# Mutating a nanobody against a gamma-butyrobetaine hydroxylase-like domain

The surface covered by this nanobody was built mainly from two strands and their neighbouring loops, with hydrophobic side chains lying among acidic ones. It belonged to a gamma-butyrobetaine hydroxylase-like N-terminal domain-containing protein from Nitrospirota. None of these binders was made or assayed, so all structures and outcomes are predictions.

Target sequence: MAEIVLEPKDMSWIDKGVLGIEWNDGHRGVYPVRYLRQQCPCAACVDEWTGERRLKADEVPLLIMLQDIESVGRYALQFKWSDGHDTGIYSYQLLRRLCQCDLCQPIKPTQPRSRKLL

Starting nanobody: QVQLQESGGGLVQPGSSLRLSCAASGFTIDEYYMHWVRQAPGKGPEWVSSIYRGSNIVNYATSVKGRFSISRDNPSKTLYLQMNSLRPEDSAVYYCAASKRILHYGNVYELDYRGQGTQVTVSS

Predicted structure:
């Protein structure tokens, strides 16, 4: 297996509140910014003992904005948010795994709309 | 004080290439988000491209992606915009700009500093 040196090449706004990251593996990652905030890996957001998320999804403001992005070494990004939160360091491997495009995150469990025919 | 001085504009034919430069003084260029913004006569300012502070991560407006390339040289305190495959609709005054925070959706009202601009005219 070739060693992956995963790095972002390009970041752009795909849509309002949706961050796009083009990775050097050719993948175009899709990241709703509210989802990224909900997935913050820091100790304030995730219980280190149980691995359970301390941060409840509905506690993140609907209109959360990404205010600043800093590189951490060559392996991670630190995001700074409009709610004042800035302790999350997202490794590139984590970000690549968090991609919400249809290929990376096929249909999530939802209400059974597909049972409605026609 | 922060100063930004653009250069490299001119009159060119469609399909041509042009390289803009922006000399920065009074601050550490790598500590700011750096941007190119353009304004055509009778139109509002349009964000073109950004390079993120402390990195080589870049961002482009859809209208220029694949044709324009932003870069920064920290030792010379210079920002560049390489413009390839120029079109008449690229004609504008191009401004070098800086911000302390990320720009949301190309919102030029979030800029902290802007230069005086350099004219680019693309006509046959």
């Amino acid at each position: 297996m070739a060693e992956i040196v995963l790095e972002p090449k390009d970041m752009s706004w795909i849509d309002k509140g949706v961050l796009g990251i083009e990775w050097n593996d050719g993948h175009r990652g899709v990241y709703p910014v509210r989802y990224l905030r909900q997935q913050c890996p820091c100790a304030a957001c995730v219980d280190e003992w149980t691995g359970e998320r301390r941060l409840k999804a509905d506690e993140v403001p609907l209109l959360i904005m990404l205010q600043d992005i800093e590189s951490v070494g060559r392996y991670a990004l630190q995001f700074k948010w409009s709610d004042g939160h800035d302790t999350g360091i997202y490794s590139y491997q984590l970000l690549r795994r968090l991609c919400q495009c249809d290929l990376c995150q096929p249909i999530k469990p939802t209400q059974p709309r597909s049972r409605k025919l026609l | 004080q922060v100063q930004l001085q653009e250069s490299g504009g001119g009159l060119v034919q469609p399909g041509s290439s042009l390289r803009l430069s922006c000399a920065a003084s009074g601050f550490t260029i790598d500590e700011y988000y750096m941007h190119w913004v353009r304004q055509a006569p009778g139109k509002g300012p349009e964000w073109v491209s950004s390079i993120y502070r402390g990195s080589n991560i870049v961002n482009y407006a859809t209208s220029v992606k694949g044709r324009f390339s932003i870069s920064r040289d920290n030792p010379s305190k210079t920002l560049y915009l390489q413009m390839n495959s120029l079109r008449p609709e690229d004609s504008a005054v191009y401004y070098c700009a800086a911000s302390k925070r990320i720009l949301h959706y190309g919102n030029v009202y979030e800029l902290d500093y802007r230069g005086q601009g350099t004219q680019v005219t693309v006509s046959s």

Numbering runs sequentially along each chain, without an antibody scheme. Initially, the binder's CDR1 loop met target D68 and I69, CDR2 reached from target M11 to E70, and CDR3 lay against target W13, M65 and I69. Each variant mutated the reference, meaning the best nanobody so far, and was compared with it.

## 1. V58T and Y109D

V58T with Y109D scored above the starting design and became the reference. Position 58 kept its backbone hydrogen bond to target M11, position 109 still had no steady partner, and binder I57 gained contact with target D10. These small differences did not reveal which mutation helped.

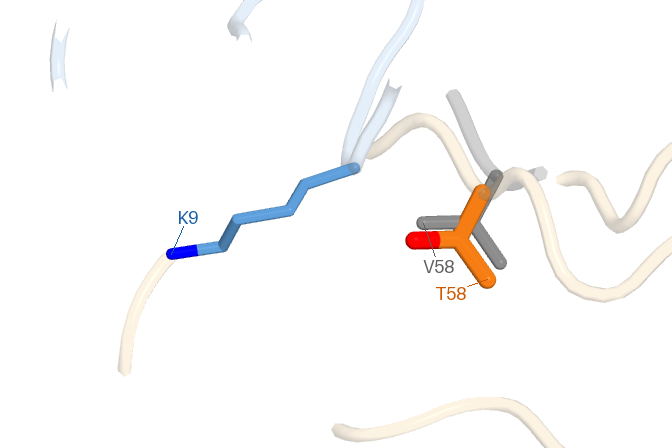
V58T near target K9, with the old side chain gray, the new one orange and target residues blue. In every panel, a dashed line is a polar contact in that particular model; the text goes by what most predictions agree on, which may be fewer bonds.

## 2. Y33R and L103H

Y33R with L103H was predicted to destabilize the complex greatly. The variant could not be placed reliably, leaving its contacts unknown. Binder Y33 had rested against target D68 and hydrogen-bonded to it and the I69 backbone, while binder L103 had bonded through its backbone to target W13. Either site could have suffered.

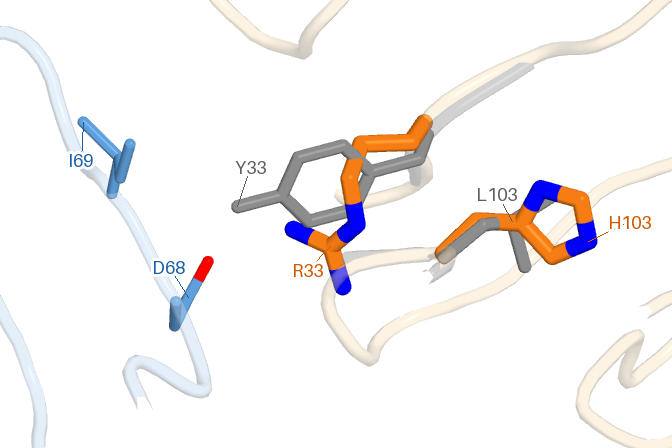
Y33R and L103H laid onto the earlier pose, with target D68 and I69.

## 3. H104I and Y105W

H104I with Y105W scored far below the reference and gave no dependable pose. Both original residues had touched target W13, with binder H104 hydrogen-bonding to the backbone of target L66 and binder Y105 to that of target G17. Isoleucine has no polar side-chain group and tryptophan lacks tyrosine's hydroxyl, so those bonds may have been lost.

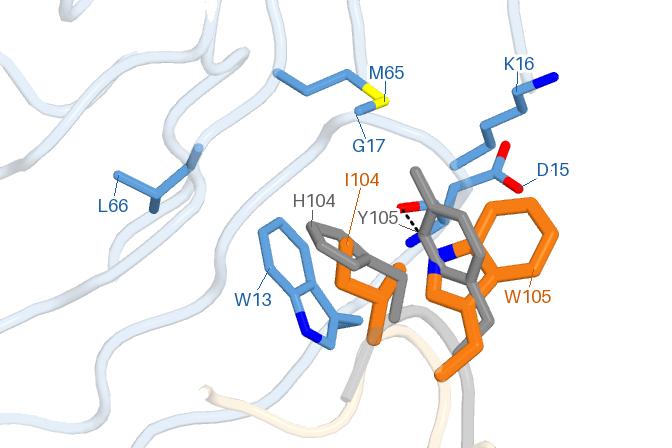
H104I and Y105W with target W13, K16, G17, M65 and L66.

## 4. Y52K and S55Q

The variant carrying Y52K and S55Q was expected to be a much weaker binder, and its placement was uncertain. Binder Y52 had lain against target M11 and I69, whereas binder S55 only grazed target S71. Putting a charge against that hydrophobic pair was plausibly the costlier change.

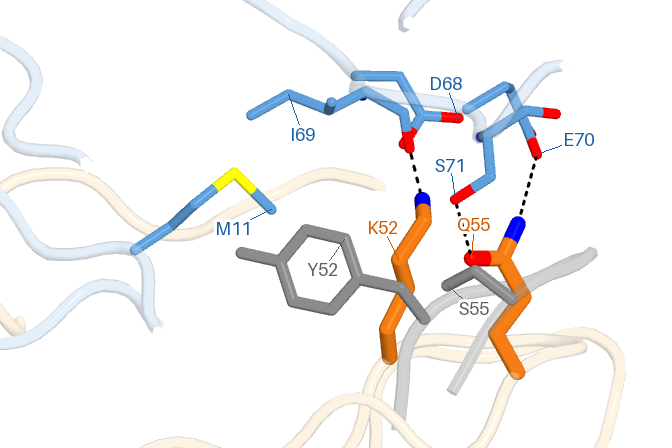
Y52K and S55Q with target M11, I69 and S71.

## 5. Y33F, R53S, S55R and I102L

Together, Y33F, R53S, S55R and I102L were far inferior by the score, with no trustworthy pose. The binder gave up the Y33 hydroxyl and the R53 charge that had paired with target D68 and E70. Losing these polar groups may have hurt, although the other mutations could also have contributed.

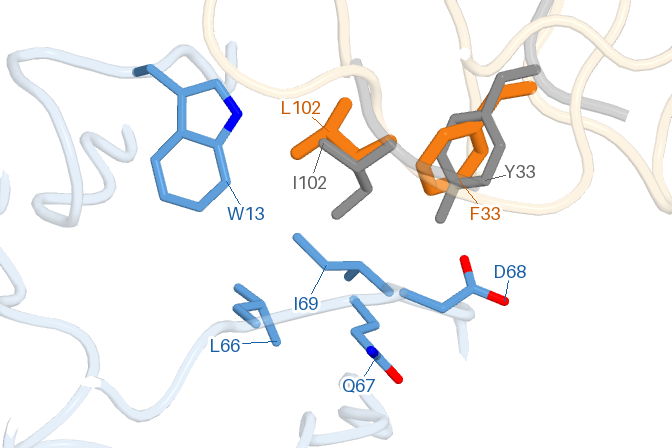
I102L and Y33F with target Q67, D68 and I69.

## 6. Y52I, R53Q, N59D and I102V

Combining Y52I, R53Q, N59D and I102V was predicted to weaken binding sharply, and the pose was unresolved. Smaller side chains replaced those touching target I69 from positions 52 and 102. Removing R53 and adding D59 also made the binder more negative, probably a poor match for this acidic surface.

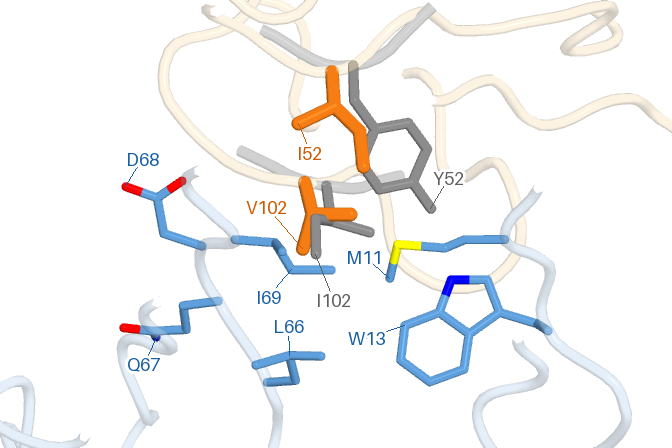
I102V and Y52I with target M11, Q67 and I69.

## 7. D30S, Y52F, N59H and H104L

D30S, Y52F, N59H and H104L were together predicted to stabilize the complex, and all were carried forward. Binder F52 still met target M11 and I69, suggesting that the hydroxyl was dispensable. Binder H59 kept the hydrogen bond to the target M11 backbone, and position 30 still made no steady contact.

Where binder H104 had touched target W13 and M65, L104 lay along target L66 through I69 and bonded through its backbone to W13. Binder Y105 took over the histidine's former contacts, suggesting that CDR3 had shifted.

Binder S55 gained a hydrogen bond to target S71, and binder T58 gained bonds to target K9 and D10, while binder Y33 and R53 let go of target D68. Leucine's hydrophobic fit may have helped, but its effect was not isolated.

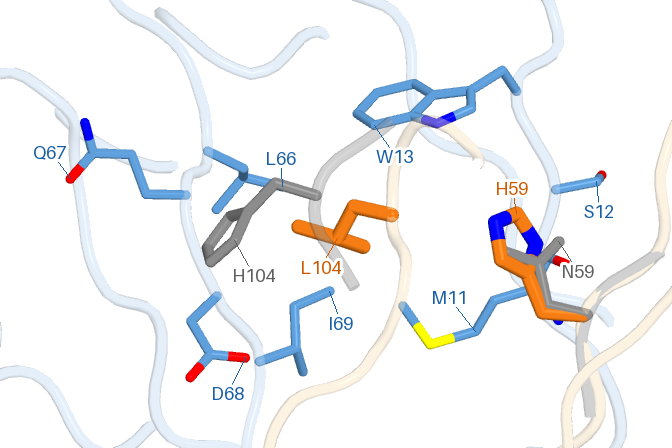
H104L and N59H with target M11, W13 and L66 through I69, the earlier binder laid onto the variant's pose.

## 8. G54N and T58D

G54N with T58D scored far below the new reference and lacked a credible pose. Binder T58 had hydrogen-bonded to target D10, which an aspartate might repel. Binder G54 had brushed target G73 and R74, where there may have been little room for a side chain.

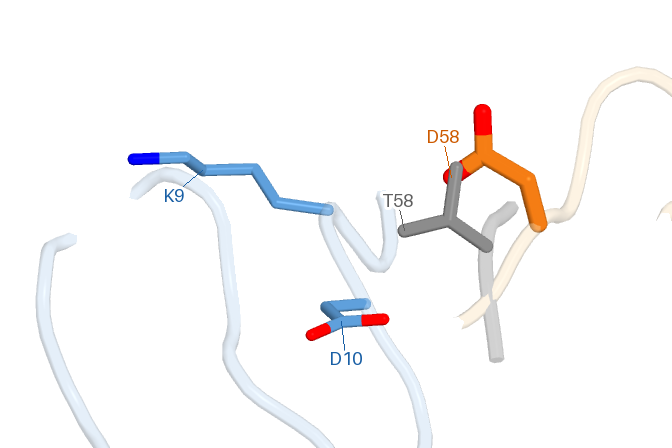
T58D with target K9 and D10.

## 9. R53E, G54L, I102R and Y105P

A much weaker binder was expected from R53E, G54L, I102R and Y105P. No reliable pose emerged, but several causes were plausible. The mutations reversed the charge facing target E70, put a charge beside target I69, and removed the ring lying against target W13 and M65.

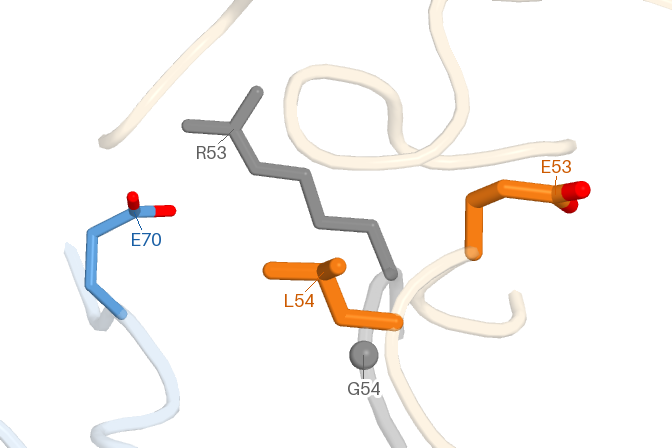
G54L and R53E laid onto the earlier pose, with target E70.

## 10. F52I and L104T

F52I with L104T was predicted to destabilize the complex severely, leaving its geometry uncertain. Binder F52 and L104 had both touched target I69. Their replacements branch close to the backbone and reach less far, so they may have covered this hydrophobic patch poorly.

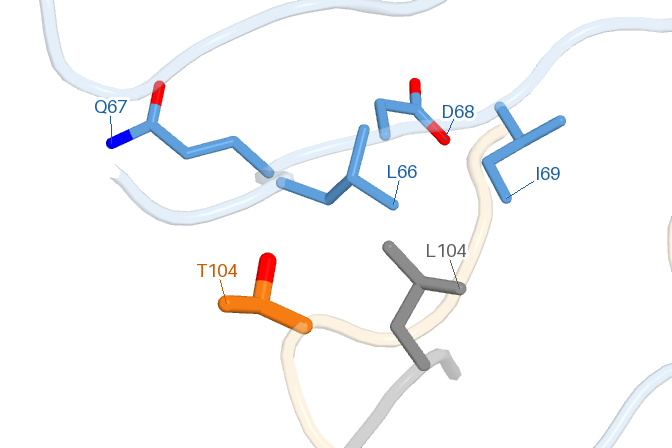
L104T laid onto the earlier pose, with target L66 through I69.

## 11. T58V and H59F

T58V with H59F scored about level with the reference, which was retained. Binder V58 touched target D10 but lost threonine's hydrogen bonds to K9 and D10. Binder F59 lost histidine's bond to target M11 but spread across M11, S12, W13 and L19, and binder Y60 and T62 gained bonds to the target backbone. Gains and losses may have cancelled.

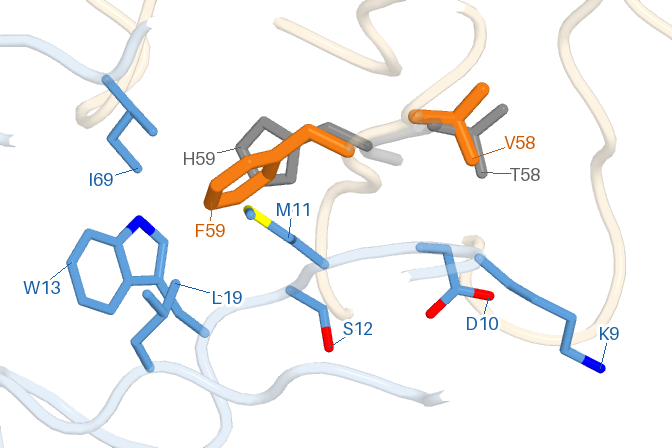
H59F and T58V with target K9 through W13 and L19.

## 12. Y33M and S55R

By the score, Y33M with S55R was far inferior, and it could not be positioned with confidence. Both mutations removed hydroxyls from hydrogen-bonding residues: binder Y33 had bonded to the target I69 backbone, and binder S55 to target S71. Arginine may also have been too bulky.

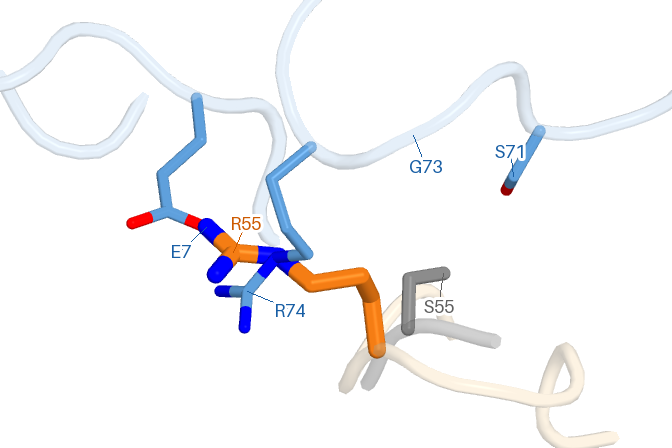
S55R laid onto the earlier pose, with target E7, S71, G73 and R74.

## 13. T58R and Y105G

T58R with Y105G was predicted to weaken binding greatly, with no settled pose. Arginine probably could not reproduce threonine's short-range bonds to target K9 and D10, and glycine left no side chain to cover target W13 and M65.

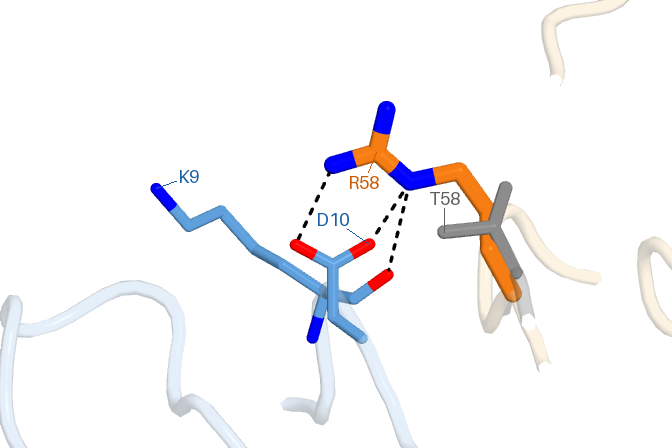
T58R with target K9 and D10.

## 14. I102L and L111I

I102L with L111I was predicted to strengthen binding, and this variant became the reference. Binder L102 kept isoleucine's contact with target I69 and added a hydrogen bond from its own backbone to target D68, which binder L104 stopped touching. Position 111 had no steady contact before or after, so the gain may have arisen at 102, though neither mutation was tried alone.

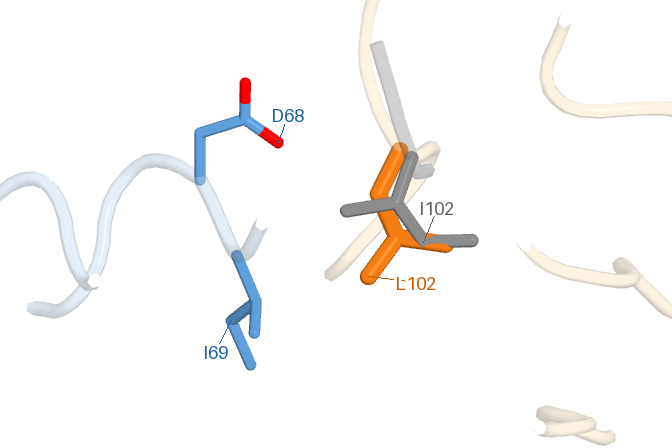
I102L with target D68 and I69.

## 15. Y33L, G54E, R101E and L104A

The combination of Y33L, G54E, R101E and L104A scored far below the reference and yielded no convincing pose. Binder R101 had rested against target D68, where glutamate would likely be repelled. Alanine at 104 also offered much less surface to target W13, L66 and I69.

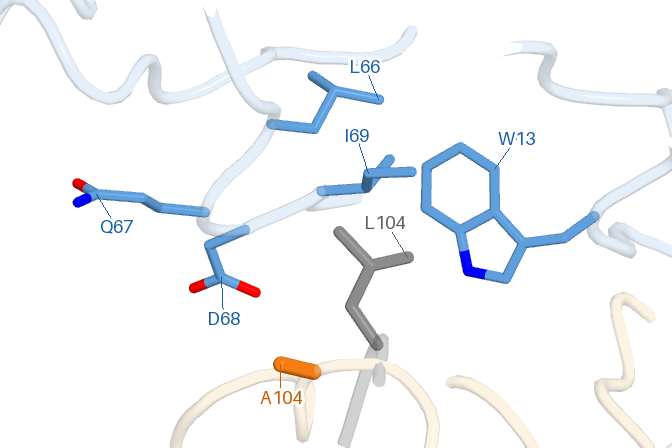
L104A laid onto the earlier pose, with target W13, L66 and I69.

## 16. Y33S and L102F

Y33S with L102F was inferior by the score. Binder S33 lost tyrosine's bond to the target I69 backbone, and binder F102 only skimmed target M11, D68 and I69, without leucine's backbone bond. Binder F52 traded target M11 for E70 and S71, suggesting that the interface had slipped.

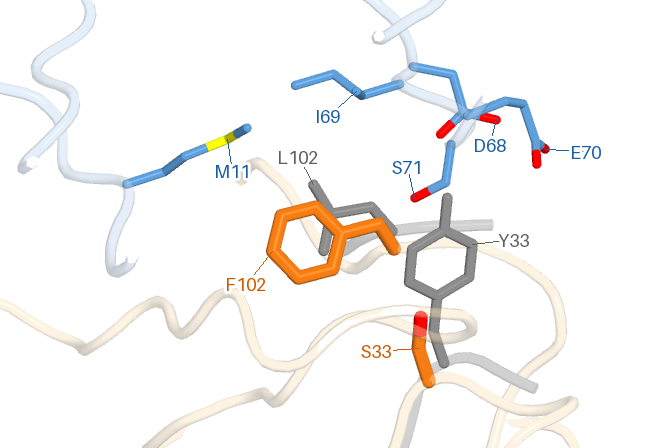
L102F and Y33S with target M11 and D68 through S71.

## 17. F52P, T58V, L102V and L104E

With F52P, T58V, L102V and L104E, the nanobody was expected to be a far weaker binder, and its placement was unreliable. Binder F52, L102 and L104 had converged on target I69. Shrinking the first two and charging the third probably dismantled that cluster.

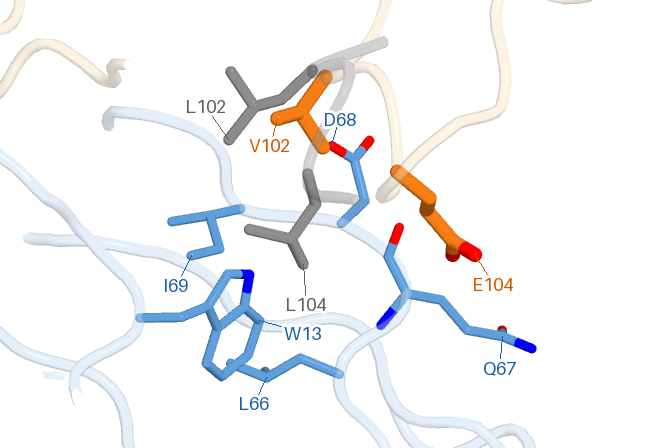
L104E and L102V laid onto the earlier pose, with target W13, L66, D68 and I69.

## 18. I57K and T58H

I57K with T58H was predicted to destabilize the complex heavily, and no clear pose was found. Binder I57 had nestled against target P8 and D10, beside the hydrogen bonds of binder T58. Although lysine might attract target D10, close fit may have mattered more along this strand.

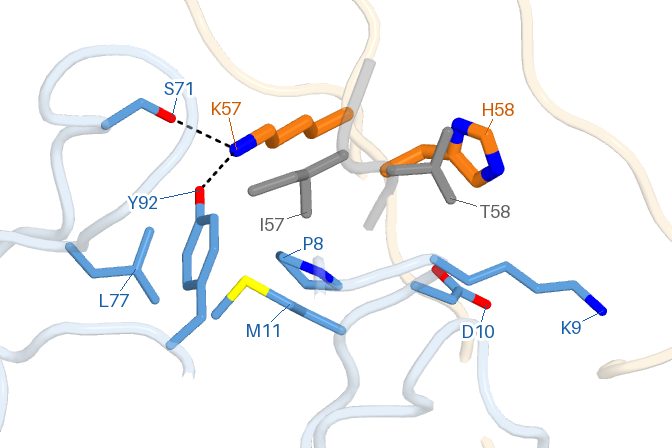
I57K and T58H with target P8 through M11.

## What this target wants from a binder

Variant 14 was the best design overall and scored far above the start. It carried D30S, Y52F, V58T, N59H, I102L, H104L, Y109D and L111I.

Final nanobody: QVQLQESGGGLVQPGSSLRLSCAASGFTISEYYMHWVRQAPGKGPEWVSSIFRGSNITHYATSVKGRFSISRDNPSKTLYLQMNSLRPEDSAVYYCAASKRLLLYGNVDEIDYRGQGTQVTVSS

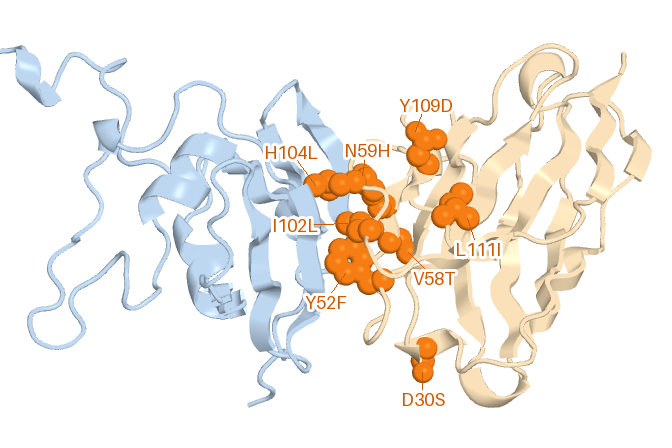
The final complex, with the target pale blue, the binder pale orange and side chains that differ from the start as orange spheres.

The predictions favored a hydrophobic centre on the binder: an aromatic ring at 52 against target M11 and I69, leucines at 102 and 104 around target I69, and tyrosine at 105 over target W13, M65 and L66.

Around that centre, they favored binder I57 against target P8, and T58 and H59 hydrogen-bonding along the target strand from K9 to M11, although valine and phenylalanine together did about as well at 58 and 59. Binder Y33 and S55 supplied hydrogen bonds to the other strand, while binder R53 and K65 paired with target E70 and D10, respectively.

The predictions disfavored variants that charged or markedly shortened the central side chains, placed acids near the target's acids, replaced binder Y33 or Y105, or enlarged binder G54 or S55. Because mutations always came in groups, each of these preferences remains an inference.